The target is a CENP-V/GFA domain-containing protein.

Target sequence: MVPEGETVEGGCLCGAIRYKLTGPTLYCTQCCCIDCQKATGTGHTTIIGIHRDQLDVAGSPKIYTTHGDTGGRVNRHFCGECGGRLYTSGDLPGPIVMVQAGSLDDPNVVTPSTVIYTKDATQWDRFDPALPAFPAMGKRSPEAQAALDEIKRRPVTTAVM

Starting binder: SRLRREIARLVRRRMKMLTGKPYLVEVIPINGKLIAVVRDLNGELKYVIILNRVERVKGKLKLIVHEAFKVEDEYTDPFLYQAFNQ

This is the structural model for those sequences.
Amino acid sequence: MVPEGETVEGGCLCGAIRYKLTGPTLYCTQCCCIDCQKATGTGHTTIIGIHRDQLDVAGSPKIYTTHGDTGGRVNRHFCGECGGRLYTSGDLPGPIVMVQAGSLDDPNVVTPSTVIYTKDATQWDRFDPALPAFPAMGKRSPEAQAALDEIKRRPVTTAVM
Amino acid sequence: SRLRREIARLVRRRMKMLTGKPYLVEVIPINGKLIAVVRDLNGELKYVIILNRVERVKGKLKLIVHEAFKVEDEYTDPFLYQAFNQ
Repeated sequence: MVPEGETVEGGCLCGAIRYKLTGPTLYCTQCCCIDCQKATGTGHTTIIGIHRDQLDVAGSPKIYTTHGDTGGRVNRHFCGECGGRLYTSGDLPGPIVMVQAGSLDDPNVVTPSTVIYTKDATQWDRFDPALPAFPAMGKRSPEAQAALDEIKRRPVTTAVM
Repeated sequence: SRLRREIARLVRRRMKMLTGKPYLVEVIPINGKLIAVVRDLNGELKYVIILNRVERVKGKLKLIVHEAFKVEDEYTDPFLYQAFNQ
């Protein structure tokens, strides 16, 4: 993970797009969903969640935009010269952008801590078995639901902002 | 307790980074686990983070997350889990 105040660099294959990424990184995950497979041409992608102000981009990436049925935008940024994938932004992520870890100059500055959408994973794509893995959107556990139900029974407190 | 207040401050900061919004956070014990209860400024319950344990590594808190979720849907949230389980 990239610590607060540290800056690392990355870019596309041809160098036309460069960026600086300043920590802290919020998460690093391996995503096996079909869209991630098609967007990258691999069995999964590895994404780094950071606040949009923590990414400083030089050059002009092209943007491929899709819309969900609810109208929310998903903007995939890539290099128009070499096709290098750089980051995703959109309405639903709010202030978070998801940077392609493979676009870092040194990808070893991050380490994935989860794998998601494993229901879509190809048979030939393998992951660290110690990583927490999520098939897709799993239901809350009975323990988590019981905790939620107890929280809802308690009086609302004057919690500190 | 002092520990619960420290956890609450960490969770509040991380939620603001994730969503861009301020929250009210309280840490309470339920069934032997500490739980961060995250409300919006109107007091509406938005997120729940259930902790297995809390460790201190080189003076900093490390949260070991059991499960995390957005209250409005029925699913566990792996992004929320990962954001705190570091």

All structures and binding outcomes here are computed predictions rather than measurements.

## Position 26

Is the binder change E26A a predicted gain, a loss, or neutral for binding? Neutral. In the first strand, glutamate hydrogen-bonds to target T157, whereas alanine only grazes T157 and A159, so that bond seems dispensable. The parent sequence, meaning the best design so far, stays until a candidate beats it.

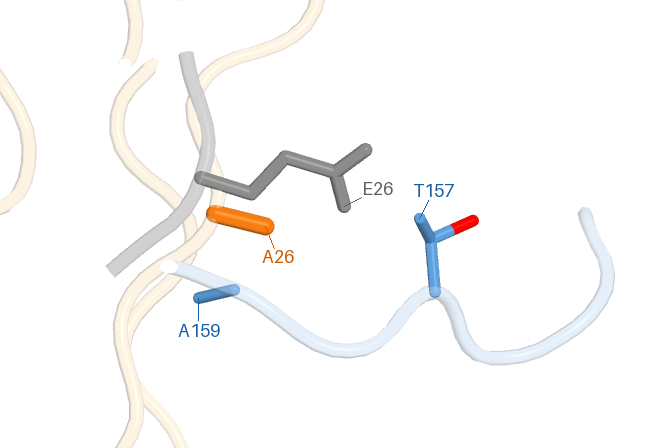
E26A beside target T157 and A159, with the old side chain gray, the new one orange and target residues blue. Only one of the repeated predictions is pictured each time, with dashes for its possible hydrogen bonds; the text counts only contacts that most of the models share.

## Position 76

Is T76V predicted to bind more poorly than the parent sequence? No, about equally. Valine preserves this loop residue's packing against target F134 and G138, and its hydrogen bond to G138. That bond joins two backbones, so it needs no threonine hydroxyl.

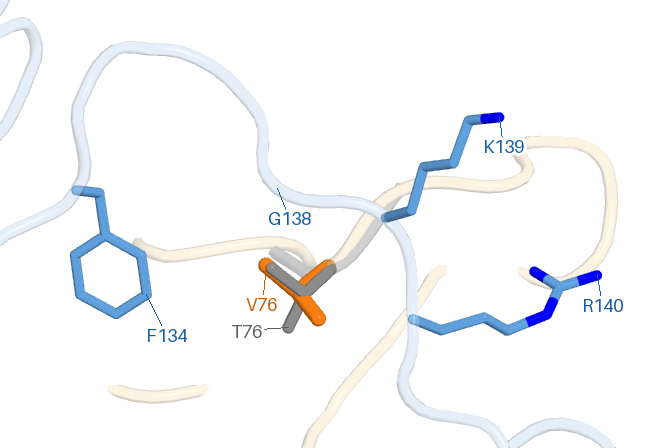
T76V with target F134, G138, K139 and R140.

## Positions 12 and 33

Does R12G + K33Y compromise predicted binding? No, it holds steady. Glycine in the first helix gives up arginine's packing and hydrogen bond with target M161, while tyrosine in the second strand hydrogen-bonds to target E143, which lysine scarcely reached. The effects may cancel, or both may be small.

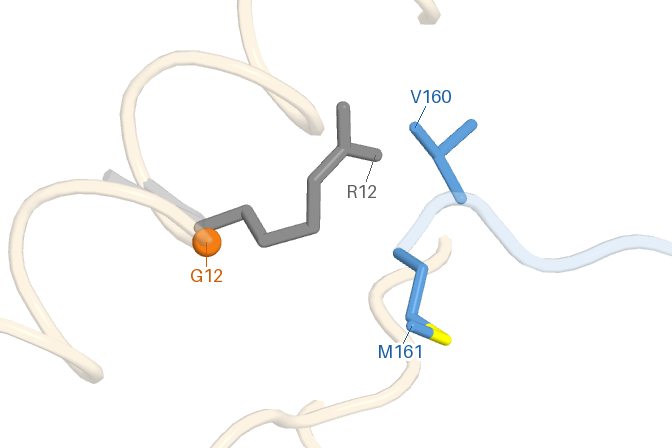
R12G with target V160 and M161.

## Positions 66 and 75

Does H66K + Y75E raise predicted binding, lower it, or leave it level? It stays level. Lysine in the fourth strand replaces histidine's hydrogen bond to target E143 with a salt bridge. In the loop, glutamate retains tyrosine's contacts with target M137 and G138 but loses K139.

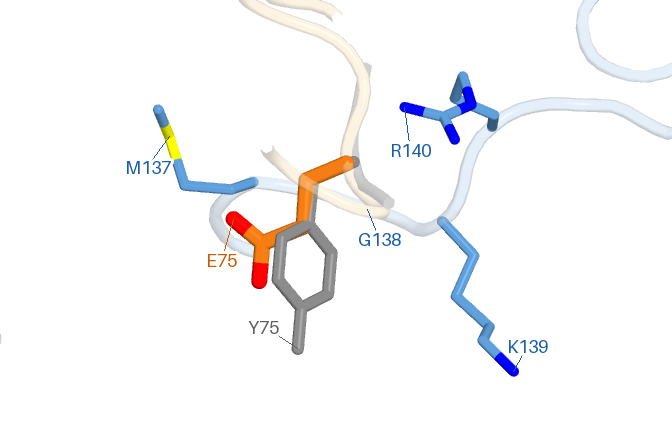
Y75E with target M137, G138, K139 and R140.

## Positions 24 and 37

Should we expect a poorer binder from L24I + V37Y? Yes, the prediction is poorer. In the parent sequence, these strand residues meet nonpolar partners: L24 touches target A159 and M161, and V37 touches target I151. Tyrosine may be too bulky, but the candidate cannot be placed reliably on the target, and neither change is tested alone.

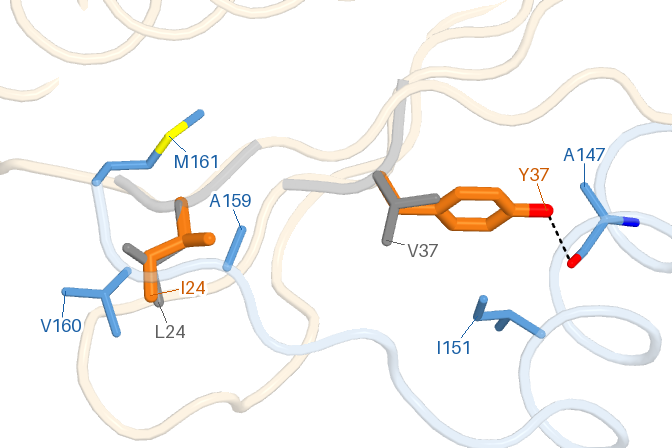
L24I + V37Y with target A147, I151, A159, V160 and M161.

## Position 50

Does I50L weaken binding in the model? No, it is about the same. Leucine in the third strand still rests against target A144 and also reaches A147, while binder T76 loses contact with target F134. Either branching pattern appears to fit.

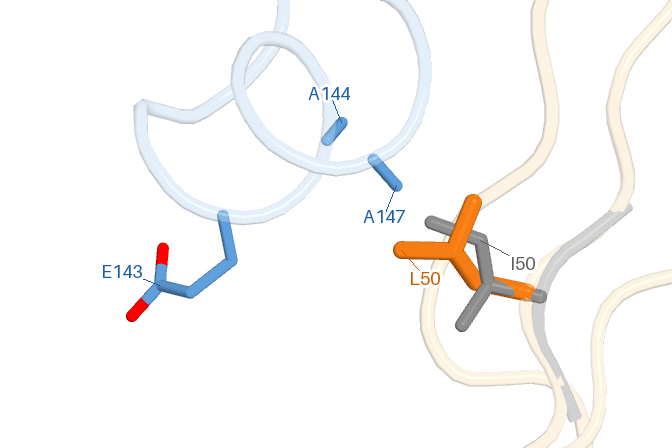
I50L with target E143, A144 and A147.

## Position 81

Would you call Y81R a gain, a loss, or neutral? A large predicted loss. Tyrosine in the second helix lies against target T114, P132 and F134, and with arginine no dependable complex emerges. A flexible, charged side chain is probably a poor substitute for a ring on this largely nonpolar patch.

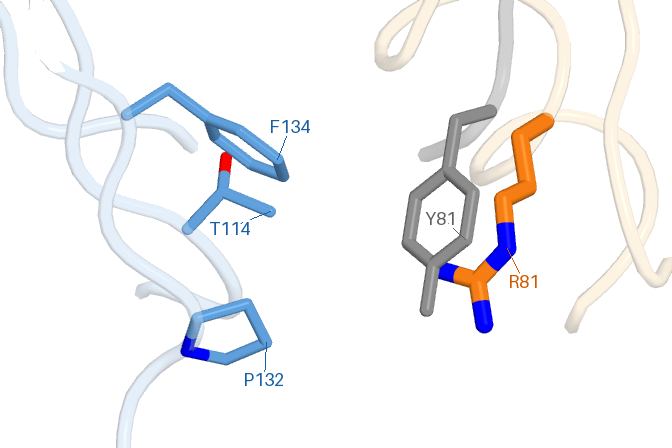
Y81R with target T114, P132 and F134.

## Positions 17 and 73

Is M17L + D73N a poorer binder than the parent sequence? No, it is predicted to be better, and both changes carry forward. Leucine in the first helix keeps methionine's contact with target L26 but drops P24. In the loop, asparagine preserves the backbone hydrogen bond to target R140 while removing a negative charge.

Elsewhere, target K139 switches partners from binder Y75 to E74, and binder E26 loses its bond to target T157. These contacts do not explain the gain or show which change earns it.

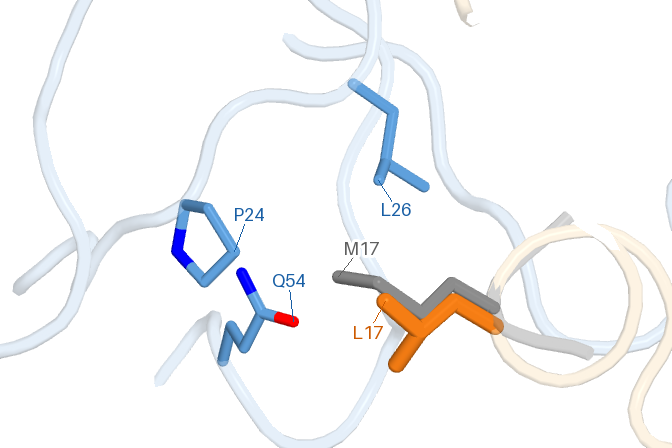
M17L with target P24, L26 and Q54.

## Positions 67 and 69

Does E67H + F69Q compromise predicted binding? Yes, severely, leaving the binder's placement uncertain. In the parent sequence's fourth strand, E67 hydrogen-bonds to both the backbone and side chain of target S141, while F69 covers target R140, A144 and L148. The pair may disrupt polar anchoring and nonpolar packing together.

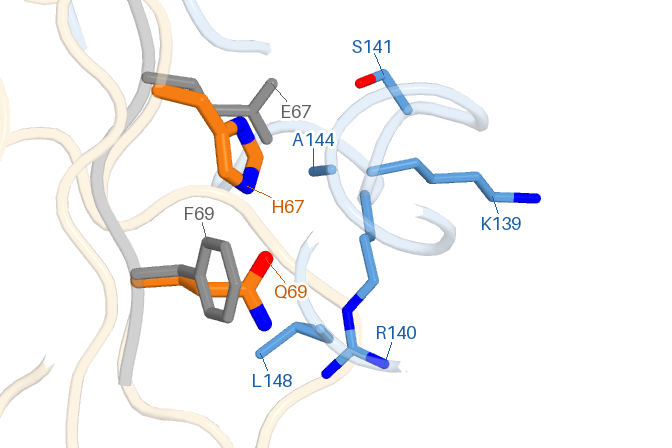
E67H + F69Q with target K139, R140, S141, A144 and L148.

## Position 4

Is R4E a gain, a loss, or neither for modelled binding? Neither. This first-helix position makes no lasting target contact with either side chain, which probably explains why reversing its charge matters so little.

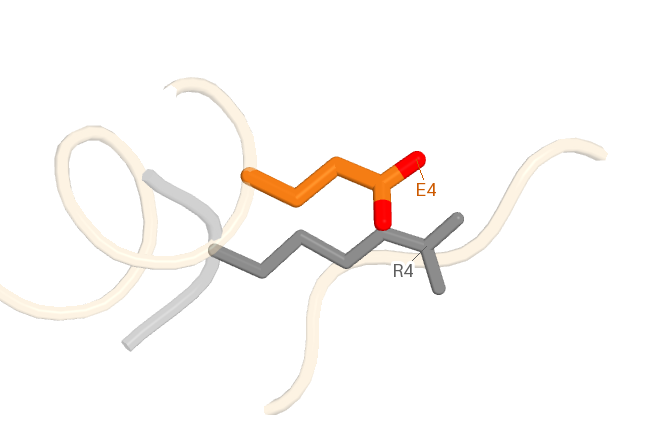
R4E, with no target residue near enough to draw.

## Position 81 again

Do we expect Y81L to bind less well than the parent sequence? Yes, it is predicted to be weaker. Leucine touches target F134 but gives up tyrosine's contacts with T114 and P132. Binder R14 and H66 also lose packing. Taken with arginine's larger loss, this suggests that nonpolar character helps and a broad ring serves best.

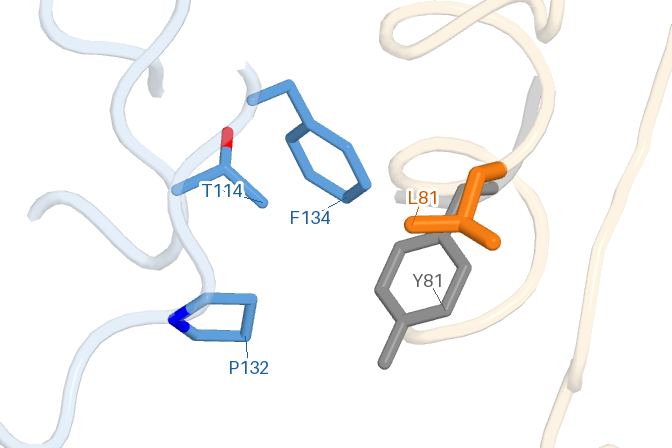
Y81L with target T114, P132 and F134.

## Positions 69 and 74

Does F69T + E74I harm computed binding? Yes, it does. Threonine hydrogen-bonds to target R140 but loses phenylalanine's reach to A144 and L148. Isoleucine maintains the loop's contacts with target K139 and R140. Lost ring packing is a plausible cause, though the changes come together and other contacts shift, including loss of binder K33's salt bridge to target E143.

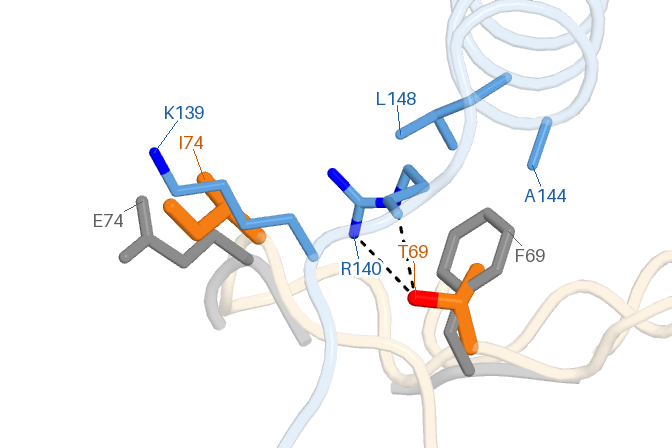
F69T + E74I with target K139, R140, A144 and L148.

## Positions 45 and 50

Where does L45W + I50V fall: gain, loss, or neutral? It is a large predicted loss, with no trustworthy bound arrangement. In the parent sequence, loop residue L45 meets target I151 and I50 meets target A144. Tryptophan might crowd that target helix, or valine might fall short of it; this candidate cannot separate the two.

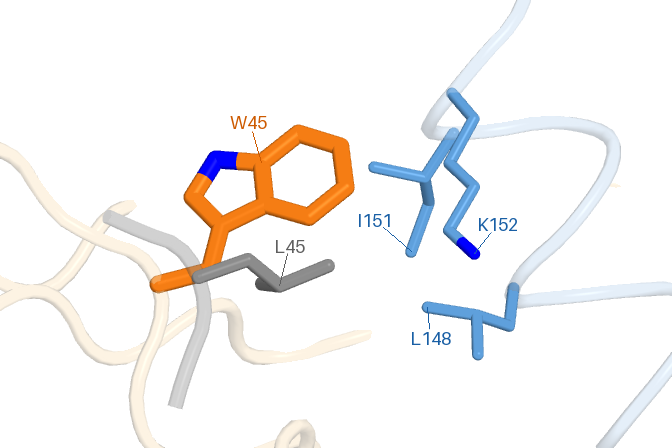
L45W with target L148, I151 and K152.

## Position 79

Is F79E expected to make a poorer binder? Yes, far poorer. Phenylalanine in the second helix nestles against target Y27 and I116. Glutamate yields no reliable complex, plausibly because burying a charge against these hydrophobic side chains is costly.

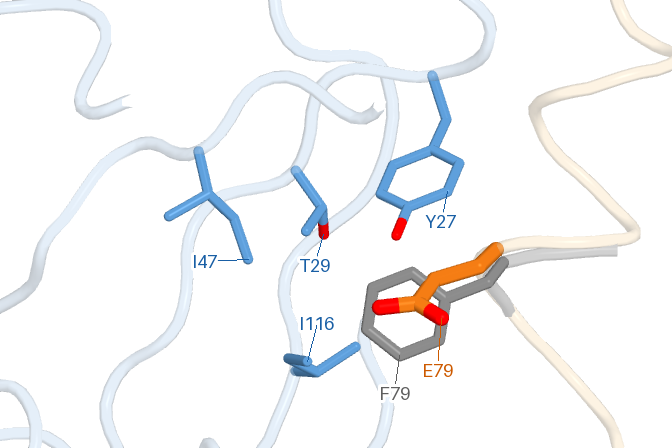
F79E with target Y27, T29, I47 and I116.

## Position 82

Does Q82A compromise binding? No, it greatly strengthens predicted binding, and the change joins the parent sequence. Glutamine in the second helix hydrogen-bonds to target T29, S113, T114 and the backbone of C28. Alanine surrenders those bonds and sits against target Y27 and T114.

Meanwhile, binder P78 gains contact with target M137, as binder Y75 loses it, and binder F79 reaches target M98. A small side chain may let the helix settle more snugly. Hydrogen bonds must also repay the cost of shedding water, so they are not automatically an advantage.

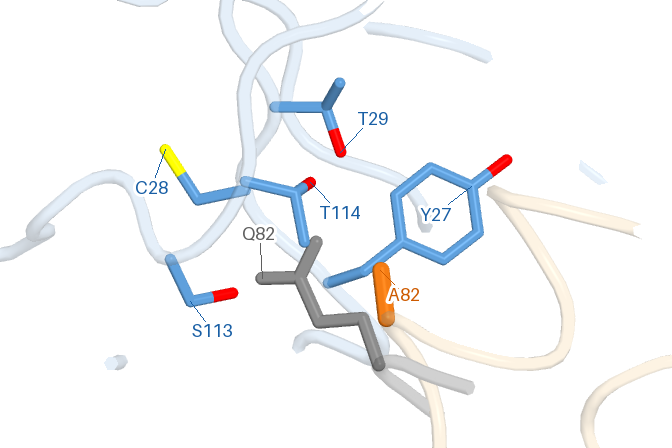
Q82A with target Y27, C28, T29, S113 and T114.

## Positions 67 and 71

Is E67Y + V71D a gain, a loss, or neutral in the model? A large loss. Tyrosine touches target S141 and A144 but lacks glutamate's hydrogen bonds to S141. In the loop, aspartate exchanges valine's packing against target L148 for a salt bridge with K152. Binder K33 and H66 also lose interactions with target E143. The new bridge apparently cannot compensate, though either change could be responsible.

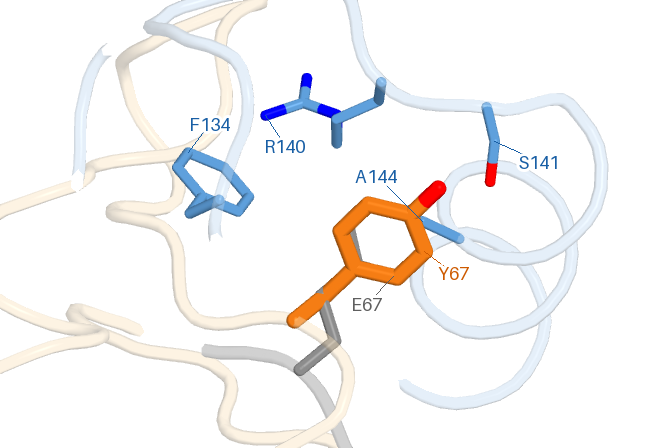
E67Y with target F134, R140, S141 and A144.

## Position 18

Is L18E predicted to bind worse than the parent sequence? Yes, much worse. Leucine in the first helix spans target L26 and Y27, while glutamate keeps only L26, and binder F79 loses target M98. As with F79E, a charge seems ill suited to the surface around target Y27.

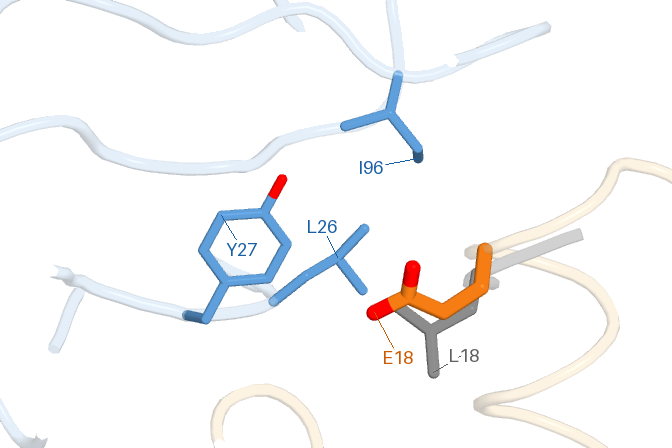
L18E with target L26, Y27 and I96.

## Position 82 again

Does A82S impair predicted binding? No, it remains about equal, so alanine stays. Serine keeps the contact with target Y27 and hydrogen-bonds to T114. Small size therefore seems to matter more here than polarity.

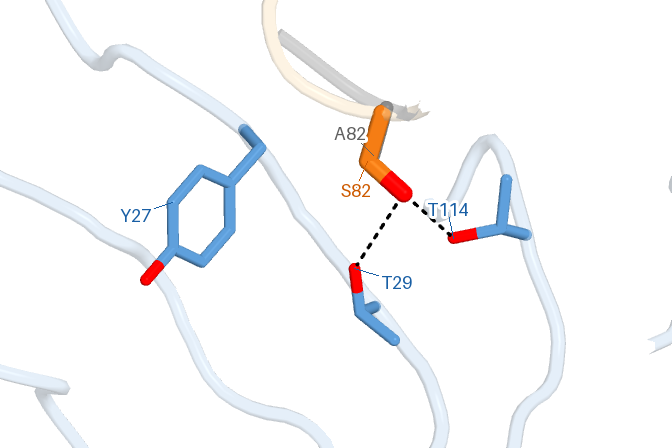
A82S with target Y27, T29 and T114.

## What the predictions favor

The best design carries M17L + D73N + Q82A and is predicted to bind far better than the start.

Final sequence: SRLRREIARLVRRRMKLLTGKPYLVEVIPINGKLIAVVRDLNGELKYVIILNRVERVKGKLKLIVHEAFKVENEYTDPFLYAAFNQ

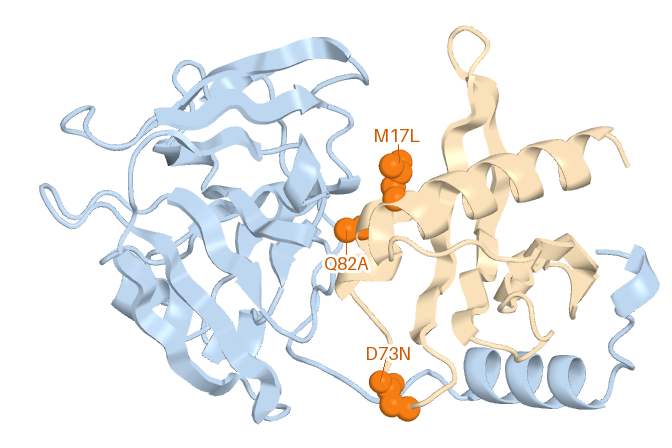
The final complex, with the target pale blue, the binder pale orange and side chains that differ from the start as orange spheres.

Around target L26, Y27, T114 and I116, the predictions favor hydrophobic packing from the binder's helices: leucine at 18, aromatic rings at 79 and 81, and a small residue, alanine or serine, at 82. Binder L17 and N73 are favored as a pair.

Along the target from S141 to I151, the evidence comes mostly from paired changes. It points to a hydrogen-bonding glutamate at binder position 67, phenylalanine at 69, and moderately sized aliphatic side chains at 37, 45, 50 and 71. Binder positions 4, 26 and 76 look more forgiving.

The predictions argue against charge at binder positions 18, 79 and 81, against glutamine at 82, and, more tentatively, against bulky rings facing target I151.